A binder for this site had to solve two chemical problems at once: fitting against a largely uncharged patch of small side chains, exposed backbone and a leucine, and complementing loops where several carboxylates surrounded a lysine. The site belonged to a cupin from Pseudomonadota, of which the sequence below may represent one domain.

Target sequence: MNQHKPPVAIHAHQAAARSKPSNYPEPFASRMSGRVIRPLGEVFGLSNFGVNLLSLAPGAVSALRHAHLRQDEFVYVLAGAPTLVTAVGETVLAPGMCAGFRAGSGDAHMLVNHSDHECLCLVVGDRTAGDQASYPDDDIAARLGEDGRWLFTHKDGEPY

Starting design, a 63-residue minibinder: VKRNPAGFTLAWLKAERKSLRAILKRVRQGKVGASPEEREKRIARLQRKIRIVNAQIREVEAQ

Predicted starting complex, target first:
């Protein structure tokens, strides 16, 4: 809907949703239903990091549980009660809470909306080149290509 | 030639090894592809990746 460069500032919830659906191969792409990503940084031409408004409908997940090799990630809860899932368990979050995931730590994480209401989060991630993602719960591996596109395989290296 | 050209940390490598071991266990326990031969090929590929990660862990620990 908002396909033009915005003025000096915008209301974040009115930013256009990402037009491309999931980059995951099947069967994982269909598991992303109810997730909406509004890439706020792209509205302003930011290139060194991503800043996204993440909306999760009831039952939706933010991504497969994952850790990044090279890119830091940060999450700030704006509304609702998303559940943060990590290796140590599940933590229900609330507005004003935040979490950070240092690149290379192996601390795999995801958000799940177990509530009956929409959740909103600000998600910030850097765009360091040469990144990889590890997925402890799923037979998938990812690496960031030189063209900026994610390439996916099984963990044994075979393509999808 | 760098010993760790990808810049893997020990924490990353250990998490990757755990994940590979978990997938290997699931492959051994279930059907994979259309034949026992396909399952054995996948087991061999996962075992090879685990050997590589073990070598990388040893290299990082020696630094």
């Amino acid at each position: 809907m908002n396909q033009h460069k915005p003025p000096v500032a915008i209301h974040a919830h009115q930013a256009a949703a990402r037009s491309k659906p999931s980059n995951y191969p099947e069967p994982f792409a269909s598991r992303m239903s109810g997730r909406v990503i509004r890439p706020l940084g792209e509205v302003f031409g930011l290139s060194n990091f991503g800043v996204n408004l993440l909306s999760l409908a009831p039952g939706a997940v933010s991504a497969l549980r994952h850790a990044h090799l090279r890119q830091d990630e940060f999450v700030y809860v704006l509304a609702g009660a998303p559940t943060l899932v990590t290796a140590v368990g599940e933590t229900v979050l609330a507005p004003g809470m935040c979490a950070g995931f240092r690149a290379g730590s192996g601390d795999a994480h995801m958000l799940v909306n177990h509530s009956d209401h929409e959740c909103l989060c600000l998600v910030v991630g850097d765009r360091t080149a040469g990144d990889q993602a590890s997925y402890p719960d799923d037979d998938i591996a990812a690496r960031l290509g030189e063209d900026g596109r994610w390439l996916f395989t099984h963990k044994d290296g075979e393509p999808y | 030639v760098k010993r760790n050209p990808a810049g893997f940390t020990l924490a990353w490598l250990k998490a990757e090894r755990k994940s590979l071991r978990a997938i290997l266990k699931r492959v051994r326990q279930g059907k994979v592809g259309a034949s026992p031969e396909e399952r054995e090929k996948r087991i061999a590929r996962l075992q090879r990746k685990i050997r590589i990660v073990n070598a990388q862990i040893r290299e990082v620990e020696a630094q």

All structures and outcomes described here were predicted by computation, and none was tested in the laboratory.

In the starting design, an N-terminal loop and the beginning of helix 1 covered the uncharged patch, where the binder's Trp12 lay among target residues 67–69, 104 and 132–134. The later turns of helix 1, together with helix 2, faced target Asp139, Lys155, Asp156 and Glu158. Each trial edited the best design so far, called the template. Below, residues numbered up to 63 belong to the binder, and all higher numbers to the target.

## Trial 1: Positions 16, 45 and 46

The combination p.Glu16Asp + p.Arg45Leu + p.Leu46Met ranked far lower than the starting design. No reliable pose emerged, so only the old contacts offered clues. Leucine could not reproduce the salt bridge from Arg45 in helix 2 to target Asp156, and the shorter aspartate may have fallen short of Ser134, the hydrogen-bond partner of Glu16. The template stayed unchanged.

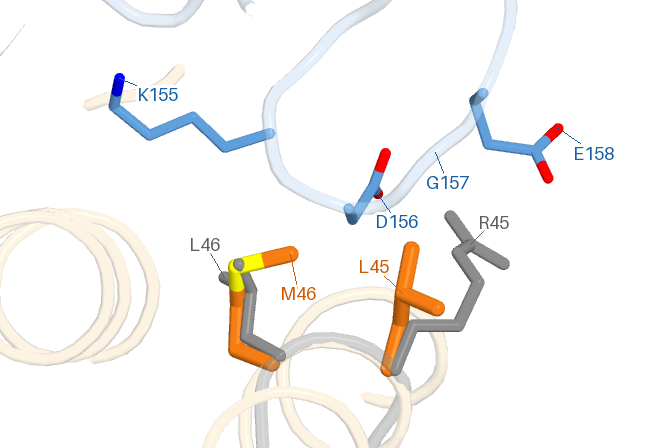
The edits p.Arg45Leu + p.Leu46Met are laid onto the earlier pose near target Lys155, Asp156 and Glu158, with old side chains gray, new ones orange and target residues blue. Each close-up shows one of several predicted models, with close polar atoms joined by dashes; only those that persist from model to model count as bonds in the text.

## Trial 2: Positions 12, 44 and 49

With p.Trp12Phe + p.Ala44Lys + p.Lys49Gln, predicted affinity rose, and this variant became the template. The smaller ring at position 12 kept most of its neighbors but lost target Ala67 and Ala133. In helix 2, Gln49 touched Asp156 but no longer Lys155, while position 44 made no lasting contact before or after. Elsewhere, Thr9 gained packing against Gly104, and Ser19 lost its hydrogen bond to Lys155. Removing a positive charge beside Lys155 may have helped, but the contacts did not clearly explain the gain.

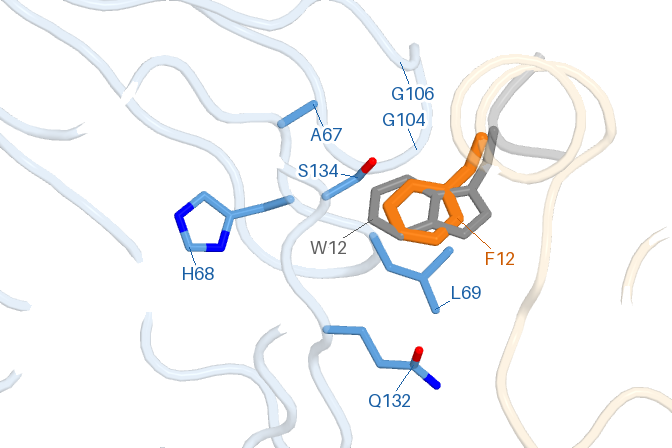
The edit p.Trp12Phe is shown among target Ala67, His68, Leu69, Gly104, Gln132 and Ser134.

## Trial 3: Positions 9 and 12

The pair p.Thr9Ser + p.Phe12Trp was predicted to weaken binding greatly. In the template's loop, Thr9 had rested against target Gly104 and hydrogen-bonded to its backbone. Serine kept the hydroxyl but lacked the methyl group, perhaps loosening the loop. The variant's placement was uncertain, and since tryptophan had fitted the starting design, ring size alone was an unlikely cause.

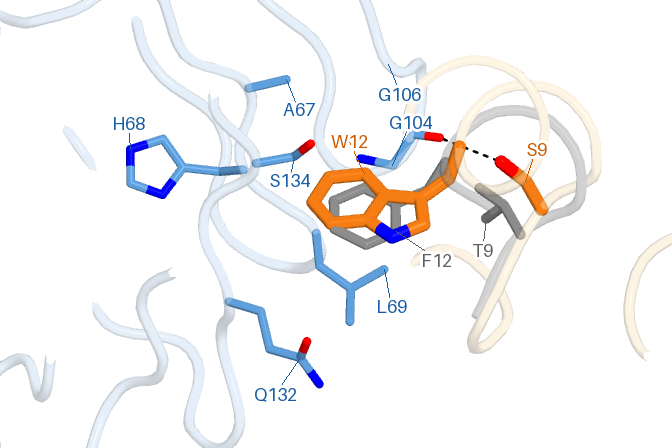
The edits p.Thr9Ser + p.Phe12Trp appear with target His68, Leu69, Gly104 and Gln132.

## Trial 4: Positions 16, 20 and 45

The variant p.Glu16Tyr + p.Leu20Pro + p.Arg45His was far inferior by the score and could not be positioned reliably. Leu20 had lain against target Lys155, and proline, lacking a backbone NH, could have distorted helix 1 there. Histidine, short and mostly neutral, was also unlikely to preserve the salt bridges from Arg45 to Asp156 and Glu158.

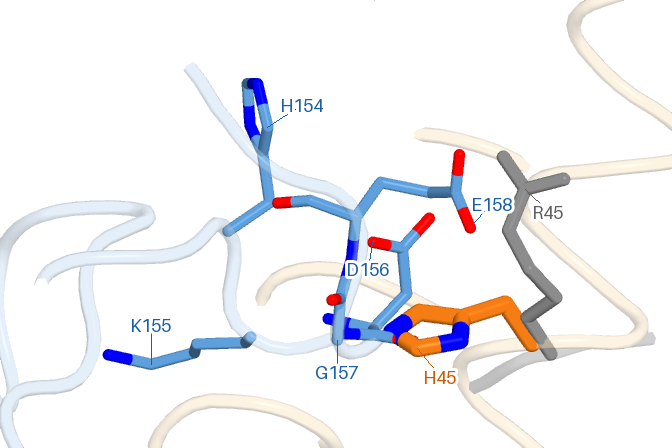
The edit p.Arg45His is overlaid on the earlier pose beside target Asp156 and Glu158.

## Trial 5: Positions 12 and 27

Predicted affinity fell sharply with p.Phe12Trp + p.Val27Ala, and the binding geometry was left unresolved. Phe12 had occupied the uncharged patch, whereas Val27, farther along helix 1, had no persistent target contact. Trimming the valine might have disturbed the binder's own packing, but the interface contacts did not explain the loss.

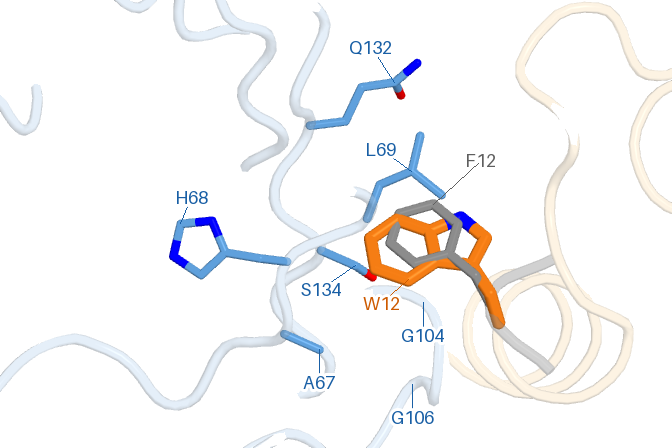
The edit p.Phe12Trp is shown with target Ala67, Leu69, Gln132 and Ser134.

## Trial 6: Positions 9 and 15

Together, p.Thr9Ser + p.Ala15Ile ranked far below the template. Ala15 in helix 1 had only grazed target Gly106, so isoleucine added bulk near the same target loop that Thr9 held through Gly104. With no dependable model of the complex, the two effects could not be separated, although Ser9 had now appeared in two steep declines.

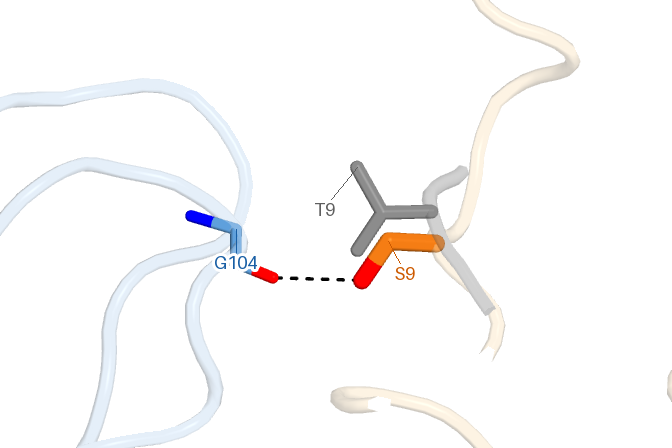
The edit p.Thr9Ser appears beside target Gly104.

## Trial 7: Positions 8 and 12

The edits p.Phe8His + p.Phe12Ser were expected to reduce affinity severely. Both phenylalanines, one in the loop and one in helix 1, had leaned on target Leu69 and Gln132. A polar ring and a small hydroxyl side chain probably left too little nonpolar surface to cover them, and no convincing arrangement was found.

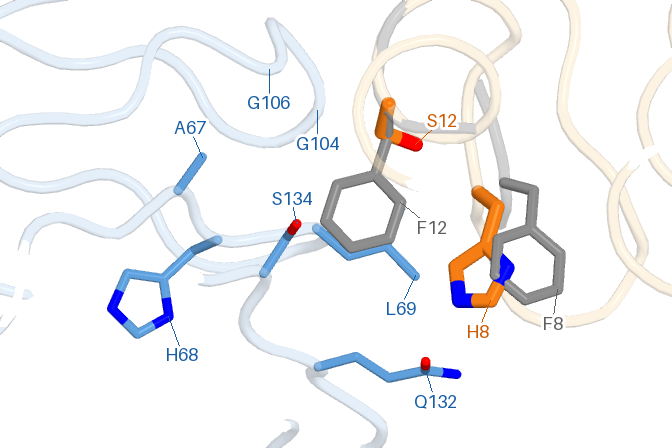
The edits p.Phe8His + p.Phe12Ser are laid onto the earlier pose near target Leu69, Gly104 and Gln132.

## Trial 8: Positions 6, 11 and 45

Introducing p.Ala6Gly + p.Ala11Gly + p.Arg45Phe made the design far inferior by the score, with no trustworthy pose. Ala6 had brushed target Leu69 and Arg70, and Ala11 had sat against Ser105. Glycines may have made the loop and helix 1 too flexible, while phenylalanine offered no charge to the acidic partners of Arg45.

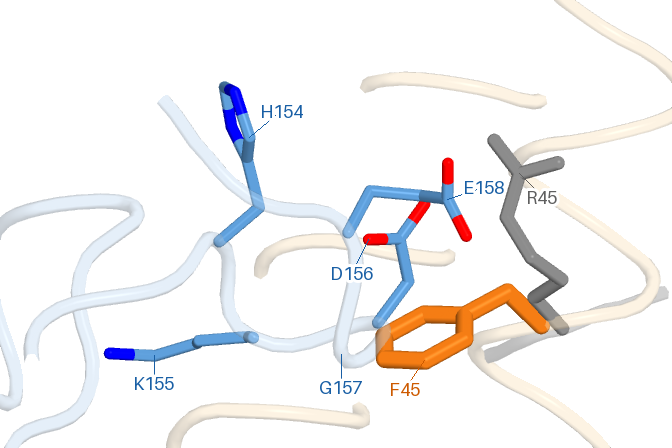
The edit p.Arg45Phe is superimposed on the earlier pose by target Asp156 and Glu158.

## Trial 9: Positions 8 and 45

For p.Phe8Thr + p.Arg45Lys, binding was predicted to weaken greatly, and the new contacts could not be established. Lysine preserved the charge but lacked arginine's broad guanidinium group, which may have suited the paired carboxylates of target Asp156 and Glu158. Removing the Phe8 ring from Leu69 could equally have caused the drop.

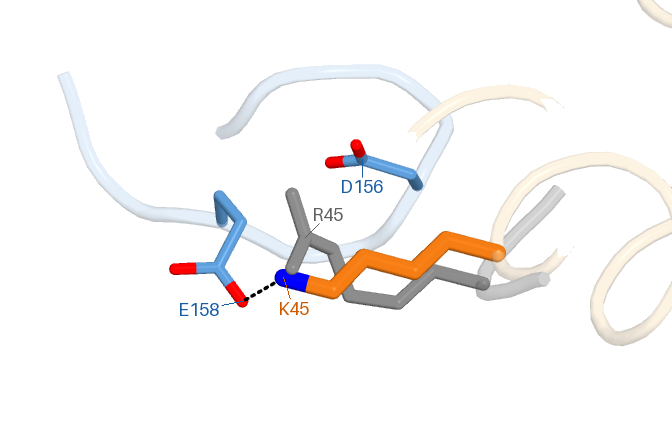
The edit p.Arg45Lys is shown with target Asp156 and Glu158.

## Trial 10: Positions 5 and 42

The pair p.Pro5Leu + p.Arg42Val ranked much lower and had no well-defined placement. Pro5 had hydrogen-bonded through its backbone to target Arg70, and its ring may have helped shape the loop. In helix 2, Arg42 had formed a salt bridge with Asp139, which the short, uncharged valine could not supply.

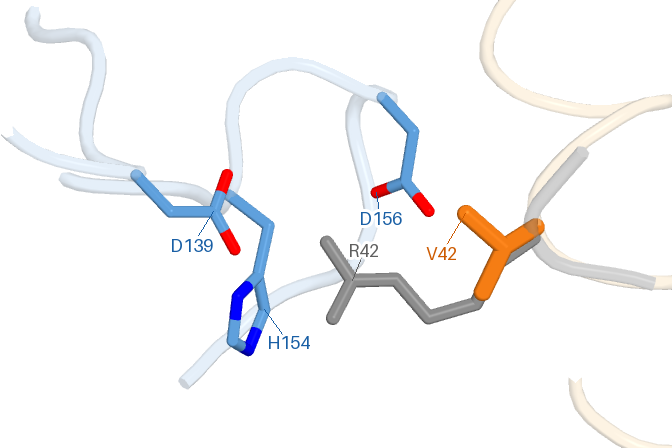
The edit p.Arg42Val appears near target Asp139, His154 and Asp156.

## Trial 11: Positions 16, 19 and 49

After p.Glu16Met + p.Ser19Pro + p.Gln49Glu, predicted affinity fell steeply. The pose was unreliable, but the template suggested two hazards. Proline replaced a mid-helix serine that had touched target Pro136, risking a kink, and glutamate put a negative charge where Gln49 had met Asp156, risking repulsion.

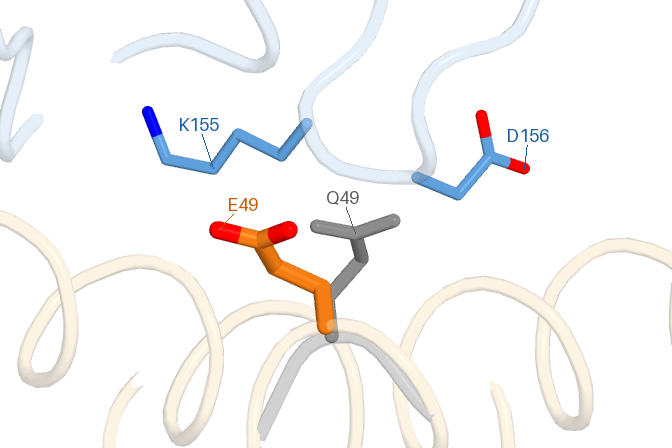
The edit p.Gln49Glu is overlaid on the earlier pose beside target Lys155 and Asp156.

## Trial 12: Positions 8, 12 and 46

The set p.Phe8Met + p.Phe12Ser + p.Leu46Lys was expected to reduce affinity greatly and yielded no credible complex. Both aromatic rings beside target Leu69 were gone again. Leu46 in helix 2 had also packed against Lys155 and Asp156, where a lysine would have met a like charge as well as an opposite one.

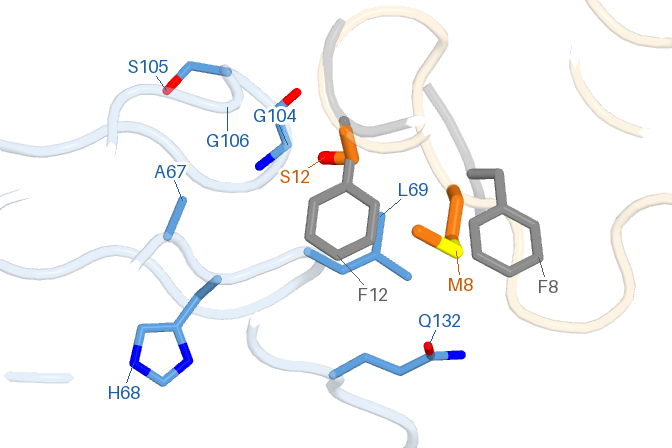
The edits p.Phe8Met + p.Phe12Ser are laid onto the earlier pose near target His68, Leu69 and Gln132.

## Trial 13: Positions 19 and 45

The double edit p.Ser19Asn + p.Arg45Asn proved far inferior by the score, and its orientation on the target was uncertain. Asparagine may have crowded the spot beside target Pro136 that Ser19 had occupied. At position 45 it was neutral and probably too short to engage Asp156 and Glu158.

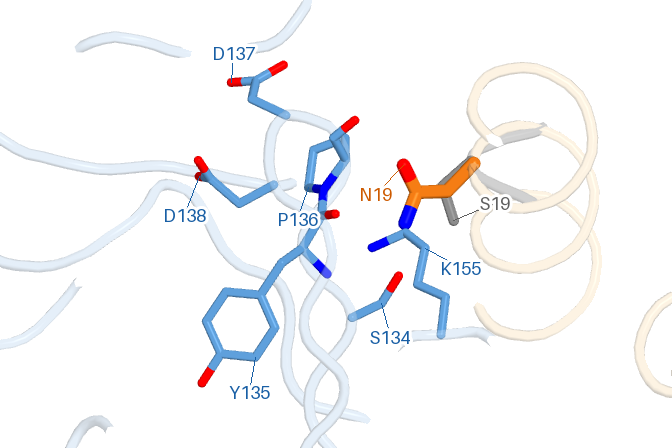
The edit p.Ser19Asn is superimposed on the earlier pose among target Ser134, Pro136 and Lys155.

## Trial 14: Positions 8, 11 and 49

With p.Phe8Val + p.Ala11Tyr + p.Gln49His, the design ranked far lower. Valine offered target Leu69 less surface, tyrosine may have been too large for alanine's place against Ser105, and histidine changed the group facing Asp156. Without a secure pose, none could be singled out.

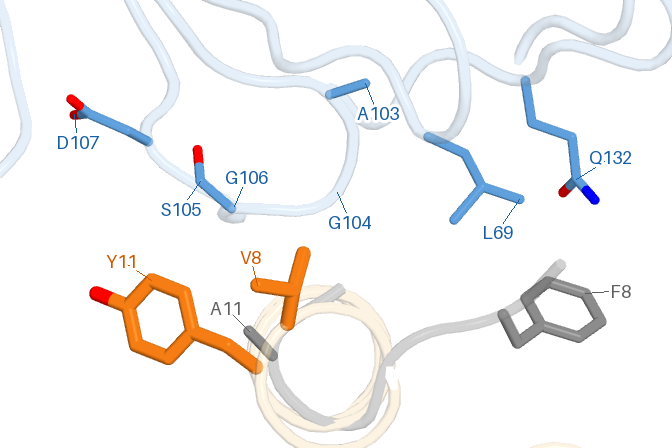
The edits p.Phe8Val + p.Ala11Tyr are shown with target Leu69, Ser105 and Gln132.

## Trial 15: Positions 16 and 42

The edits p.Glu16Gly + p.Arg42His were predicted to weaken binding severely, and the interface could not be modelled with confidence. Glu16 had made only glancing contact with target Ser134, but glycine could have destabilized helix 1 regardless. Histidine probably gave up the salt bridge from Arg42 to Asp139.

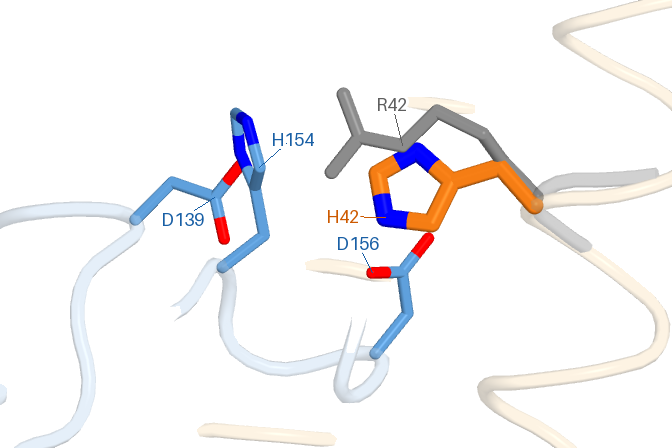
The edit p.Arg42His is overlaid on the earlier pose near target Asp139 and Asp156.

## Trial 16: Positions 12 and 15

Together, p.Phe12Trp + p.Ala15Ile ranked far higher, and this variant became the template. Trp12 donated a hydrogen bond to the backbone of target Ala67, something a phenylalanine ring cannot do, and gained packing against Ala67 and Ala133 while losing His68. Where alanine had scarcely reached Gly106, Ile15 rested against both Gly106 and Ser134. Farther up helix 1, Glu16 gained a salt bridge to Lys155, and Ser19 both touched and hydrogen-bonded to that lysine. Phe8 lost its contact with Gln132.

Each edit had ranked poorly in other company, Trp12 with Ser9 or Ala27 and Ile15 with Ser9. Plausibly the two larger side chains seated helix 1 more snugly together, or their earlier partners had been harmful. Neither was tried alone, so the credit belonged to the pair.

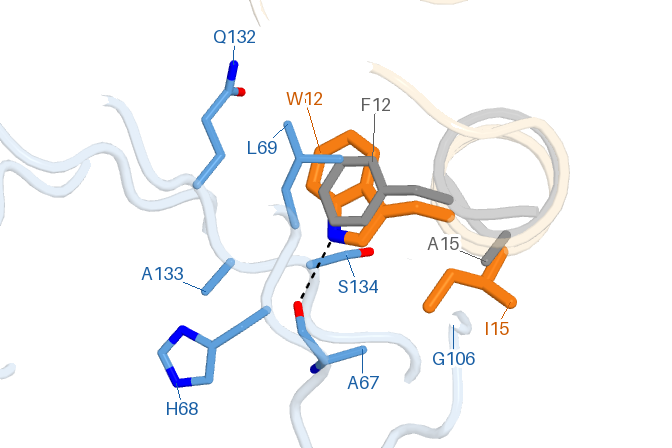
The edits p.Phe12Trp + p.Ala15Ile appear among target Ala67, Gly106, Ala133 and Ser134.

## Trial 17: Positions 8, 15 and 45

Against the new template, p.Phe8Leu + p.Ile15Tyr + p.Arg45Ile brought a large fall in predicted affinity and no dependable pose. Tyrosine may have overfilled the space by target Gly106 and Ser134 that isoleucine had occupied. The variant also gave up the ring against Leu69 and the charge facing Asp156 and Glu158.

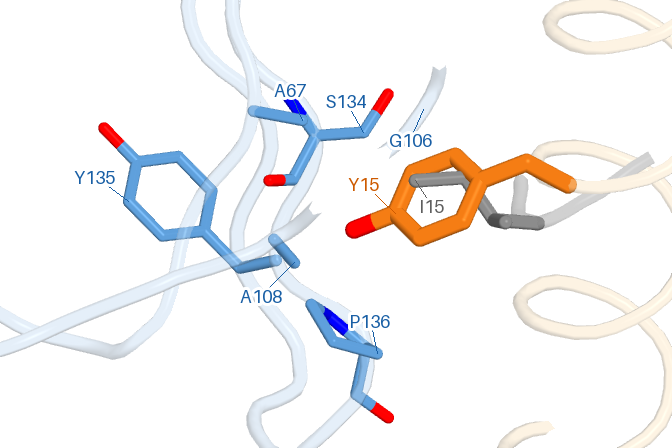
The edit p.Ile15Tyr is shown with target Gly106, Ala108, Ser134 and Pro136.

## Trial 18: Positions 12, 16 and 23

The combination p.Trp12Glu + p.Glu16Ser + p.Ile23Asp was expected to reduce affinity drastically, and its position on the target was unresolved. A carboxylate replaced the indole in the uncharged patch, and serine could not keep the salt bridge to target Lys155. Ile23 in helix 1 had lain against Asp139 and Lys155, so aspartate probably sacrificed packing and was repelled by Asp139.

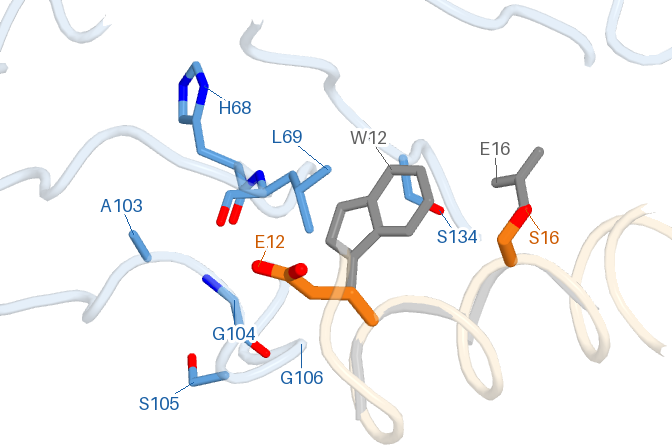
The edits p.Trp12Glu + p.Glu16Ser are laid onto the earlier pose near target Leu69, Gly104 and Ser134.

## Trial 19: Positions 9 and 49

The pair p.Thr9Ser + p.Gln49Arg ranked lower, and the template was retained. Ser9 kept both the packing and the hydrogen bond at target Gly104, Arg49 touched Asp156 as glutamine had, and the backbone of Gly7 gained a hydrogen bond to Arg70. The added charge formed no salt bridge, but the contacts did not account for the decline.

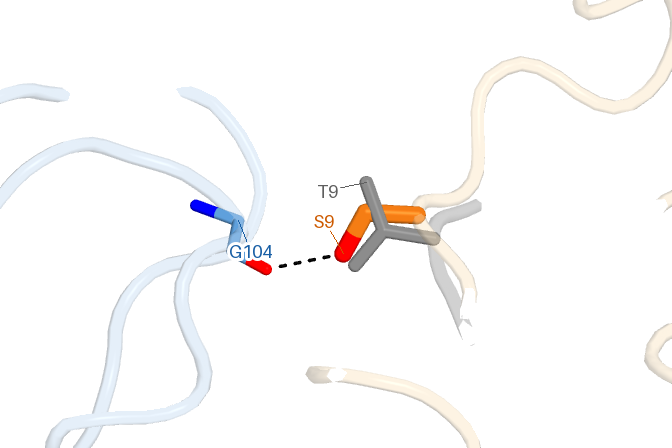
The edit p.Thr9Ser is shown next to target Gly104.

## The final design

The best design came from trial 16 and ranked far higher than the start, with a confidently predicted interface. Because position 12 had returned to tryptophan, its net edits were p.Ala15Ile + p.Ala44Lys + p.Lys49Gln.

Final sequence: VKRNPAGFTLAWLKIERKSLRAILKRVRQGKVGASPEEREKRIKRLQRQIRIVNAQIREVEAQ

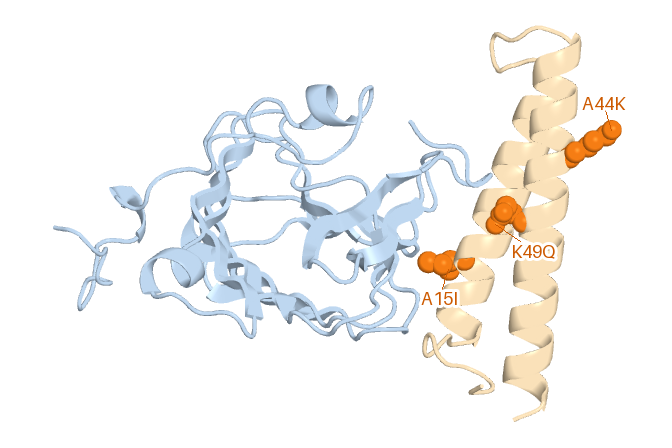
The whole final complex shows the target in pale blue and the binder in pale orange, with the side chains from p.Ala15Ile + p.Ala44Lys + p.Lys49Gln as orange spheres.

## What the target wanted

Every trial combined edits, so preferences at single positions remained inferences. On the uncharged patch, the predictions favored an aromatic side chain at binder position 12, best as a tryptophan hydrogen-bonded to the backbone of target Ala67 and paired with a branched, nonpolar Ile15 against Gly106 and Ser134. Around that pair, they favored a phenyl ring at position 8 against Leu69, threonine at 9 against Gly104 and a small alanine at 11 against Ser105.

On the charged loops, they favored surrounding target Lys155 with an acidic Glu16, a small polar Ser19 and nonpolar Leu20 and Ile23. Arginines at 42 and 45 paired with Asp139, Asp156 and Glu158, while Leu46 and a neutral Gln49 rested on Asp156.

The changes to avoid, as far as the predictions showed, were removing the aromatic rings or either arginine, putting proline or glycine into helix 1, placing tyrosine at 11 or 15, shortening Thr9 to serine, and adding negative charge beside the target's carboxylates.